User: The target is an archaeal protein with a cyclophilin TM1367-like domain: MAQRNADKRSTGRRRRLEERTTAATDGGKPFSVSKILCKARVGSGGEATLGLFRHMAPLTVNAIVRALPLESRANVQPKTMVCLFTTVRVGVEKPRVKFARGDLAFLPSGALICIFAREVESDKPLNPLGRVEEGEEVFDRVRSGDVIRLALVP
The starting design is an 89-residue minibinder: SEKIKLYIEFIEELLDARLKAKNIKEFKREAQKIFKRFKKLIKFDKQEAQNVLFEVLEDVKDINVLLDLYEVLRELLIQVEEENAKENQ

The two are predicted to dock like this:
């Protein structure tokens, strides 16, 4: 069976949302983008850029985006993770238990966004969200109680 | 303040209950008992509890303990908000 990456005629290309990005200069409207950029600003200083990937957990990512901008006081486990409580309510979606440094995940049962600082394995299923794109080291300096503001990158 | 000391004791009892529990169901049952007792001692405020939570749990190393505690604390704080909303009527 042949692999079909966006190499089809124009009607076929409509089925390949990520691949049609090279042809997606259609100029009209925002279209479904699999990667959404967010800026994380730390009140005590520093900023990072996060990439949220719809294909990893589309309902979860969409719900987080609808809640932006959001502000939360960080819960930090040094050298392990930074967690942000949210009001986002979604169920388990395409869950994983293993994550690496720079990965973002959502814990539905706690309404938490987690940003990992090292390899972790969770007993609980987490919805994968994406990863840190730039400024990852900012999260190494965040302390518990620091205010973090997440907002869409225009 | 004296209220801060009670929040610390509450969160420490939750941590101890998690470390002793055999599973999440047992932990949740014990957490509800602890919560009921502390509700007699403090009028819970979500923001105050969260501020103290950060300080107590910073030393916990096990991600699975942390995630269980965060899950249970979210559930308890939802109960606080619901109860406070009814009292304002």
């Amino acid at each position: 069976m042949a692999q079909r990456n966006a190499d089809k005629r124009s009607t076929g290309r409509r089925r390949r949302l990520e691949e049609r990005t090279t042809a997606a200069t259609d100029g009209g409207k925002p279209f479904s983008v699999s990667k959404i950029l967010c800026k994380a600003r730390v009140g005590s200083g520093g900023e990072a850029t996060l990439g949220l990937f719809r294909h990893m957990a589309p309902l979860t990512v969409n719900a987080i985006v609808r809640a932006l901008p959001l502000e939360s006081r960080a819960n930090v486990q040094p050298k392990t993770m930074v967690c942000l409580f949210t009001t986002v309510r979604v169920g388990v979606e395409k869950p994983r238990v293993k994550f690496a440094r720079g990965d973002l995940a959502f814990l539905p049962s706690g309404a938490l966004i987690c940003i990992f600082a090292r390899e972790v394995e969770s007993d609980k299923p987490l919805n994968p969200l994406g990863r840190v794109e730039e400024g990852e080291e900012v999260f190494d300096r965040v302390r518990s109680g620091d205010v973090i503001r997440l907002a869409l990158v225009p | 303040s004296e209220k801060i000391k009670l929040y610390i004791e509450f969160i420490e009892e939750l941590l101890d209950a998690r470390l002793k529990a055999k599973n999440i169901k047992e932990f949740k049952r014990e957490a509800q008992k602890i919560f009921k007792r502390f509700k007699k001692l403090i009028k819970f405020d979500k923001q105050e509890a969260q501020n103290v939570l950060f300080e107590v749990l910073e030393d916990v190393k096990d991600i699975n303990v942390l995630l269980d505690l965060y899950e249970v604390l979210r559930e308890l704080l939802i109960q606080v908000e619901e109860e406070n909303a009814k009292e304002n009527q």
Where do they meet?

Reply: The binder's third and fourth helices and their connecting loop lie against target strands carrying Asn75, Gln77, Met81 and Phe85, flanked by helical Ser109 and a loop bearing Asp123 and Lys124. Every structure and outcome here comes from prediction, not measurement.

User: Does mutating the binder's tyrosine 70 to glutamine and glutamate 71 to tyrosine make it less effective?

Reply: Yes, far less, by prediction. In the parent sequence, the best design so far, these fourth-helix residues do different jobs: Tyr70 packs against target Asn75, Cys83, Phe85 and Leu112, while Glu71 hydrogen-bonds to Ser109 and pairs with Lys124. The variant has no reliable pose, but losing that ring and charge plausibly matters.

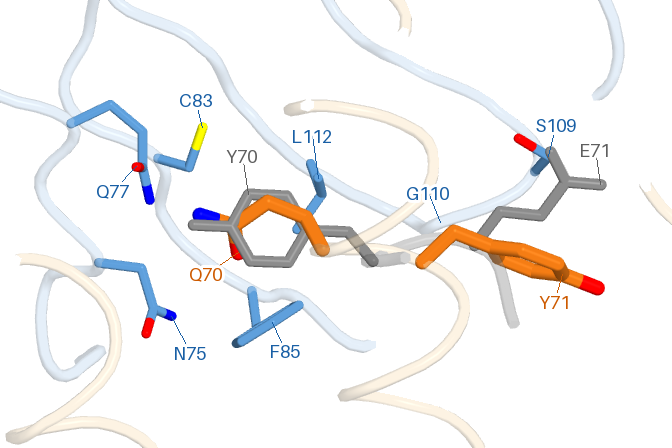
Tyrosine 70 to glutamine and glutamate 71 to tyrosine near target Phe85 and Ser109, with old side chains gray, new ones orange and target residues blue. Throughout, dashed lines are the polar contacts of just the one model drawn; the description keeps to bonds found in a majority of the models.

User: Will valine 60 to alanine with lysine 61 to asparagine strengthen binding?

Reply: No, predicted binding is much weaker, and placement becomes uncertain. In the parent's loop, Val60 bonds to target Gln77 through its backbone, and Lys61 only grazes Gln77 and Arg118. Alanine retains that backbone, so these contacts don't explain the loss.

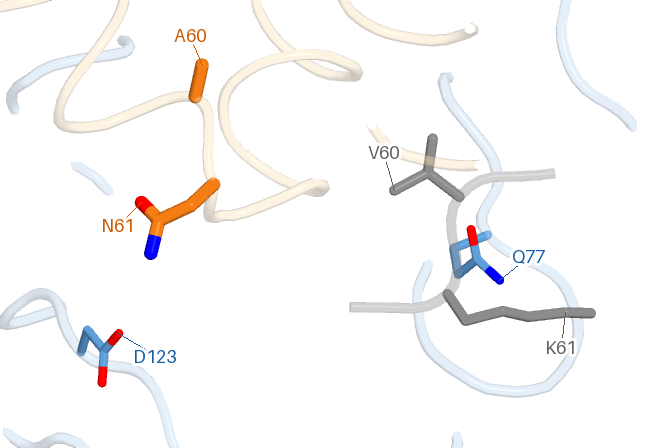
Valine 60 to alanine and lysine 61 to asparagine, overlaid on the parent's pose, with target Gln77 and Asp123.

User: Does glutamate 58 to phenylalanine help or hurt?

Reply: It hurts the prediction badly, leaving no dependable pose. Glu58, in the third helix, rests against target Pro78, where a rigid ring may fit less readily than a flexible chain.

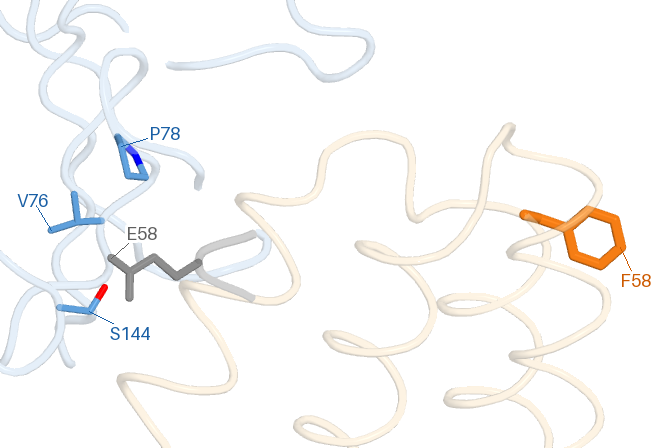
Glutamate 58 to phenylalanine, overlaid on the parent's pose, near target Pro78.

User: Do glutamate 58 to lysine and arginine 74 to lysine reduce effectiveness?

Reply: No, predicted binding improves, and this becomes the parent sequence. Lys58 only brushes target Gln77 and Pro78. In the fourth helix, Arg74 bonded to the target's Ser109 backbone but sat near positively charged Arg89; Lys74 instead meets Phe85 and bonds to Thr86's backbone. Reduced repulsion may contribute, though neither mutation is isolated.

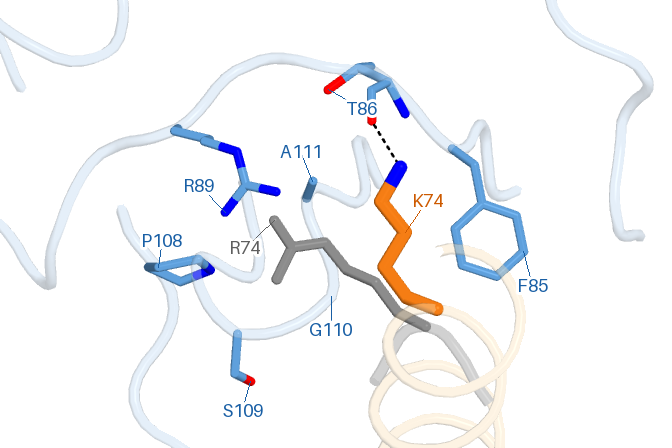
Arginine 74 to lysine, with target Phe85, Thr86 and Arg89.

User: Will lysine 74 to alanine tighten binding?

Reply: No, it is predicted to weaken it. Alanine still touches target Gly110 but cannot reach Phe85 or Thr86, which probably costs this parent useful support.

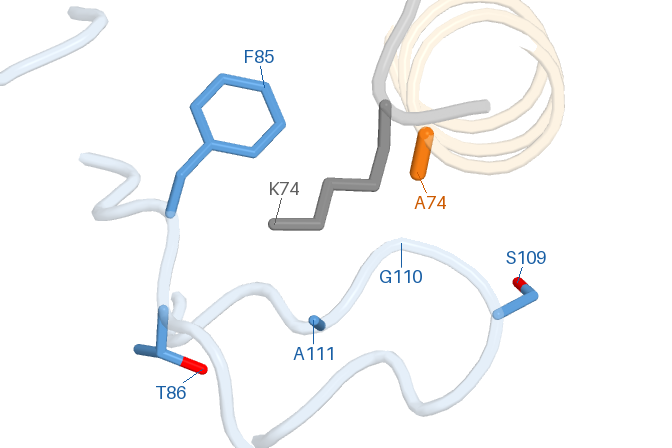
Lysine 74 to alanine, with target Phe85, Thr86 and Gly110.

User: Do aspartate 59 to threonine and asparagine 64 to lysine help or hurt?

Reply: They hurt predicted binding greatly. Loop position 59 goes from grazing target Gln77 to no consistent contact. Asn64, in the fourth helix, hydrogen-bonds to target Asp123's side chain and backbone. Lysine merely lies against it, suggesting that opposite charge cannot replace well-placed bonds.

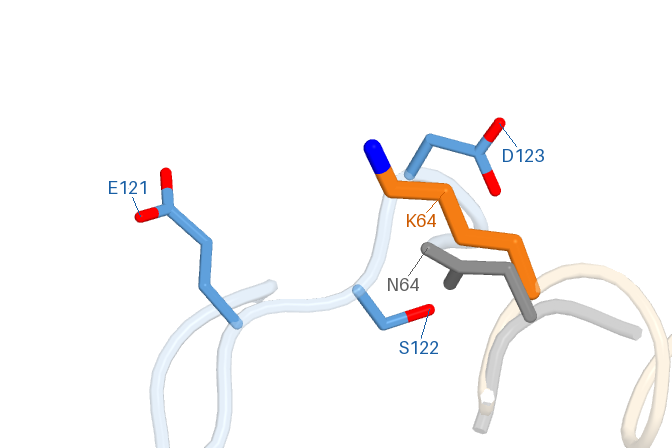
Asparagine 64 to lysine, with target Ser122 and Asp123.

User: Do leucine 66 to valine and leucine 67 to methionine weaken the binder?

Reply: Yes, sharply, in the prediction. Within the fourth helix, Val66 keeps target Gln77 and Met81, while Met67 adds Met81 and Leu126 to Leu107 and Lys124. However, binder Phe54 loses target Ser144 and Gly145, and Tyr70 loses Cys83, so the new shapes may unseat their neighbours.

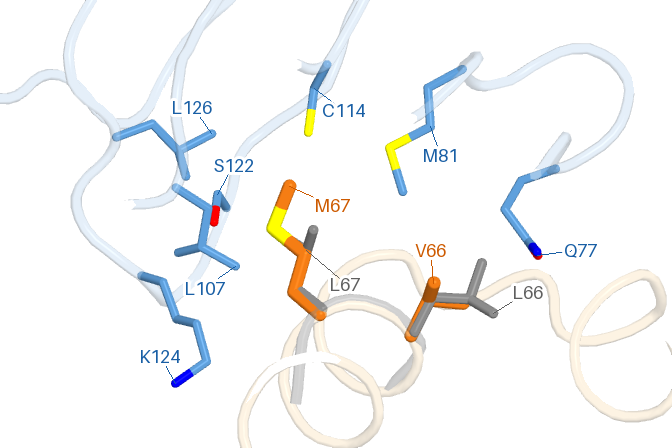
Leucine 66 to valine and leucine 67 to methionine, with target Met81, Leu107 and Leu126.

User: Will tyrosine 70 to isoleucine with glutamate 71 to arginine engage the target more strongly?

Reply: No, much less strongly, as modelled. Isoleucine keeps target Phe85 and Leu112 but misses Asn75 and Cys83. Arginine touches Ser109 without the hydrogen bond or the Lys124 salt bridge. Either loss could be responsible.

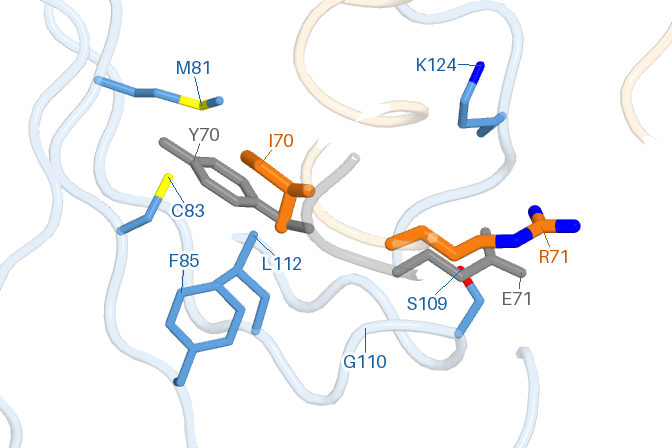
Tyrosine 70 to isoleucine and glutamate 71 to arginine, with target Cys83, Phe85 and Lys124.

User: Do aspartate 68 to glutamine and glutamate 71 to arginine help or hurt?

Reply: The prediction suffers heavily, and the pose is unreliable. Both fourth-helix acids form salt bridges with target Lys124, which neutral and positive replacements cannot supply.

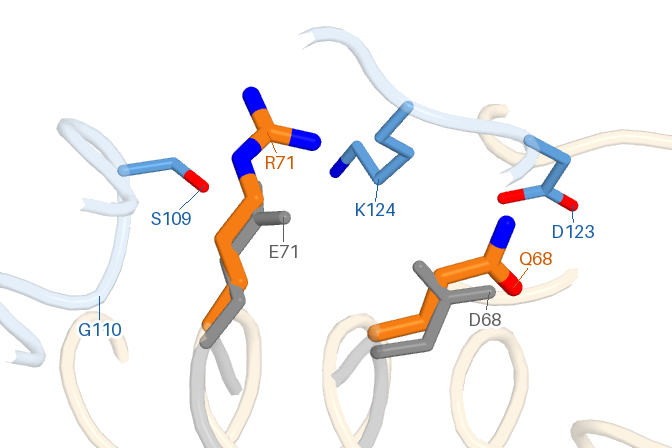
Aspartate 68 to glutamine and glutamate 71 to arginine, near target Lys124.

User: Do asparagine 64 to histidine and glutamate 71 to aspartate make binding less effective?

Reply: Yes, far less by prediction, with no trustworthy placement. Histidine may disturb the bonds to target Asp123, and aspartate, though still negative, may be too short for Ser109 and Lys124.

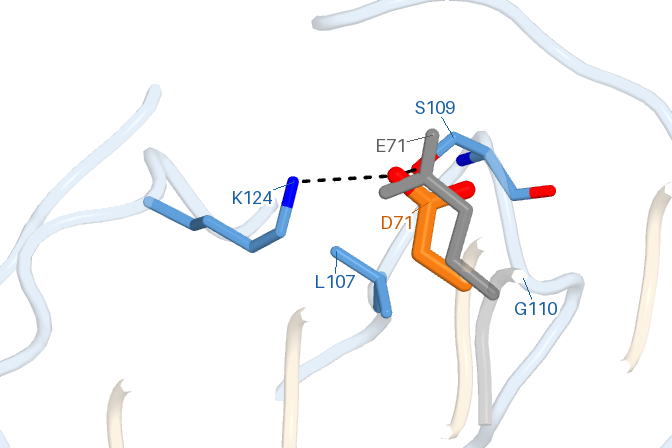
Glutamate 71 to aspartate, with target Ser109 and Lys124.

User: Will leucine 66 to methionine with aspartate 68 to glutamate strengthen the interaction?

Reply: No, computed binding falls steeply. Met66 keeps target Gln77 but loses Met81, and Glu68 touches Lys124 without a salt bridge. Geometry apparently matters even when chemistry is conserved.

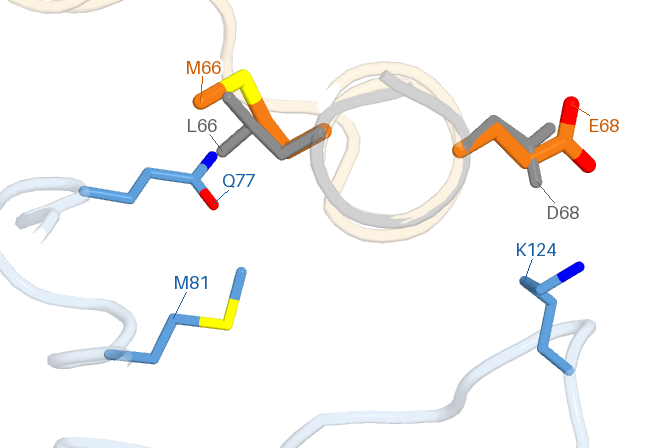
Leucine 66 to methionine and aspartate 68 to glutamate, with target Met81 and Lys124.

User: Do leucine 66 to phenylalanine and lysine 74 to arginine help or hurt?

Reply: They are predicted to hurt severely. Phe66 adds target Cys83 to leucine's contacts, but Arg74 gives up Phe85 and Thr86 and again approaches Arg89. Repulsion or the bulkier ring could be at fault.

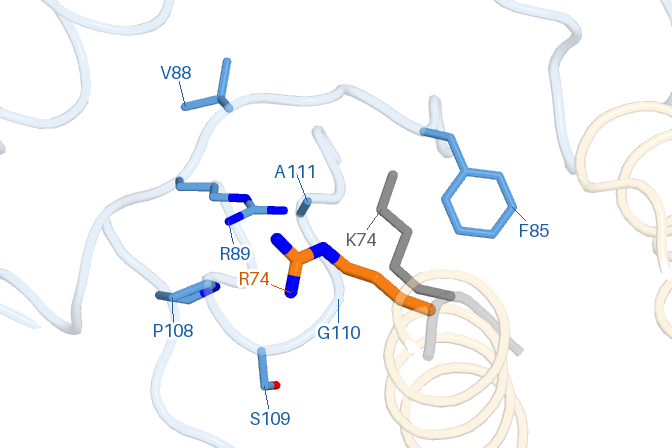
Lysine 74 to arginine, with target Phe85 and Arg89.

User: Do valine 60 to leucine and tyrosine 70 to asparagine reduce effectiveness?

Reply: Yes, predicted binding drops drastically, and no convincing pose emerges. Leucine could in principle keep the backbone bond to target Gln77, but small, polar asparagine probably cannot cover Cys83, Phe85 and Leu112.

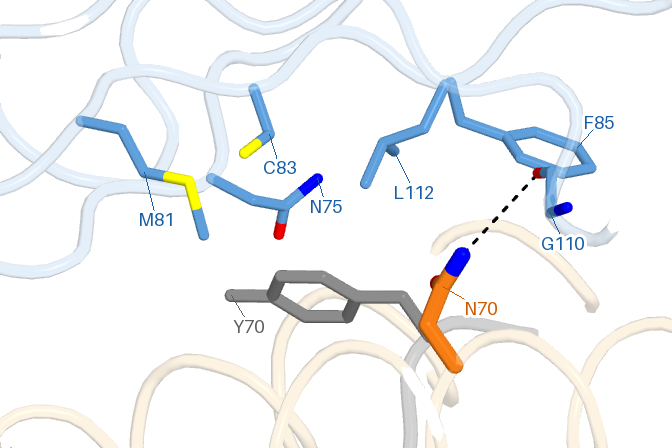
Tyrosine 70 to asparagine, with target Cys83, Phe85 and Leu112.

User: Will glutamine 50 to arginine with phenylalanine 54 to alanine bind more strongly?

Reply: Yes, by prediction, making this the parent sequence. In the third helix, position 50 trades target Arg73 for Phe85 and a backbone hydrogen bond with Asn75. Ala54 keeps Asn75 but releases Arg73, Ser144 and Gly145. Binder Tyr70 and Lys61 gain bonds to target Asn75 and Arg118, while Lys74 loses Phe85 and Thr86. Together, the mutations may let the helices settle better.

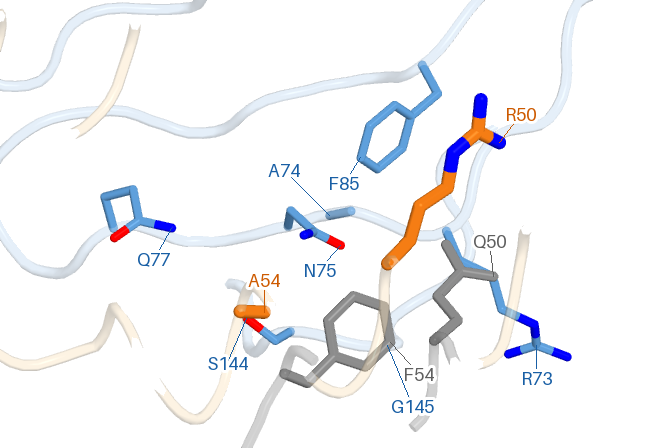
Glutamine 50 to arginine and phenylalanine 54 to alanine, with target Arg73, Asn75 and Phe85.

User: In this parent, does lysine 74 to alanine help or hurt?

Reply: It helps predicted binding and is carried forward. Both residues touch only target Gly110, and binder Leu67 gains Met81. The mutation that hurt earlier probably helps now because lysine has already lost its other partners.

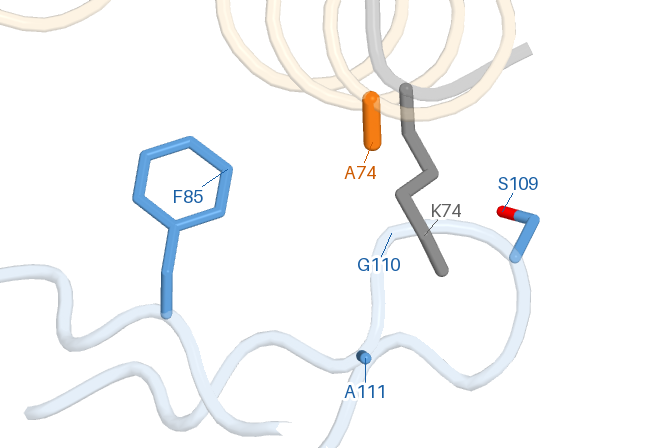
Lysine 74 to alanine, near target Gly110.

User: Does alanine 74 to glutamine make the binder less effective?

Reply: No, it is predicted to be about equally effective, so alanine stays. Glutamine likewise touches just target Gly110, its amide finding no partner.

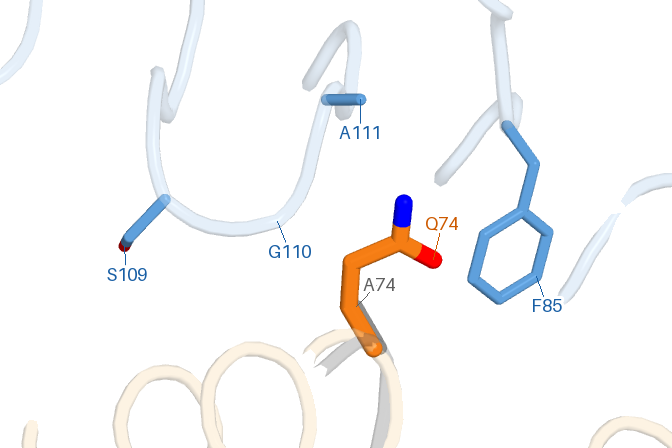
Alanine 74 to glutamine, near target Gly110.

User: Will leucine 53 to lysine with glutamate 71 to glutamine strengthen binding?

Reply: No, expected binding is far weaker. Third-helix Lys53 bonds to target Asn75, which leucine only skimmed, but binder Arg50 leaves Asn75 and Phe85 for like-charged Arg73. Gln71 keeps the Ser109 bond without the Lys124 salt bridge. Both disruptions may contribute.

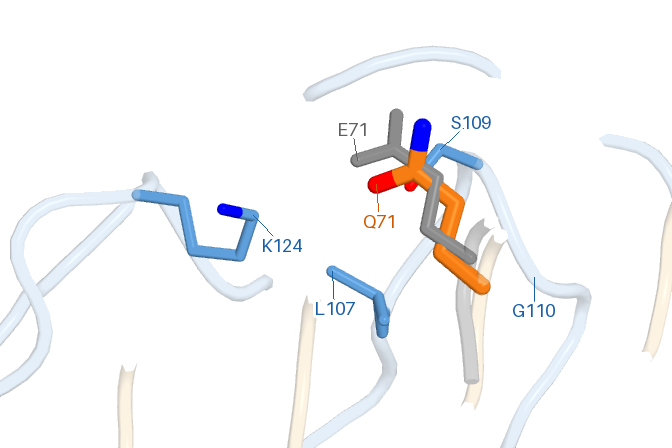
Glutamate 71 to glutamine, with target Ser109 and Lys124.

User: Which design is best overall?

Reply: The one with Arg50, Ala54, Lys58 and Ala74, whose confidently modelled interface is predicted to be far better than the start's: SEKIKLYIEFIEELLDARLKAKNIKEFKREAQKIFKRFKKLIKFDKQEARNVLAEVLKDVKDINVLLDLYEVLAELLIQVEEENAKENQ

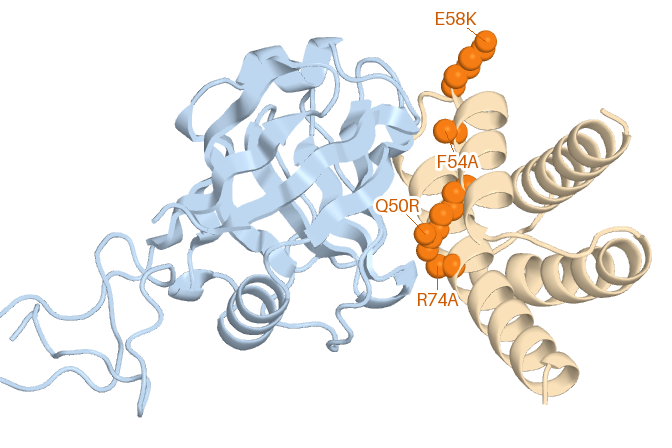
The final complex, target pale blue and binder pale orange, with changed side chains as orange spheres.

User: What does this target want from a binder?

Reply: The predictions favor aromatic Tyr70 over target Cys83, Phe85 and Leu112, with hydrogen bonds to Asn75 and Gln77, and leucines at 66 and 67 against Met81. They favor Asn64's amide at target Asp123, Asp68 and Glu71 at Lys124, and Glu71's bond to Ser109. These positions changed only in paired mutations, so their individual importance is inferred.

Long Arg50 together with small Ala54 suits the area around target Asn75 and Phe85, and in that setting alanine or glutamine suffices at 74. The predictions argue against phenylalanine at 58 and, less directly, against arginine at 74, replacing the ring at 70, or altering the charge or length of the acids facing Lys124.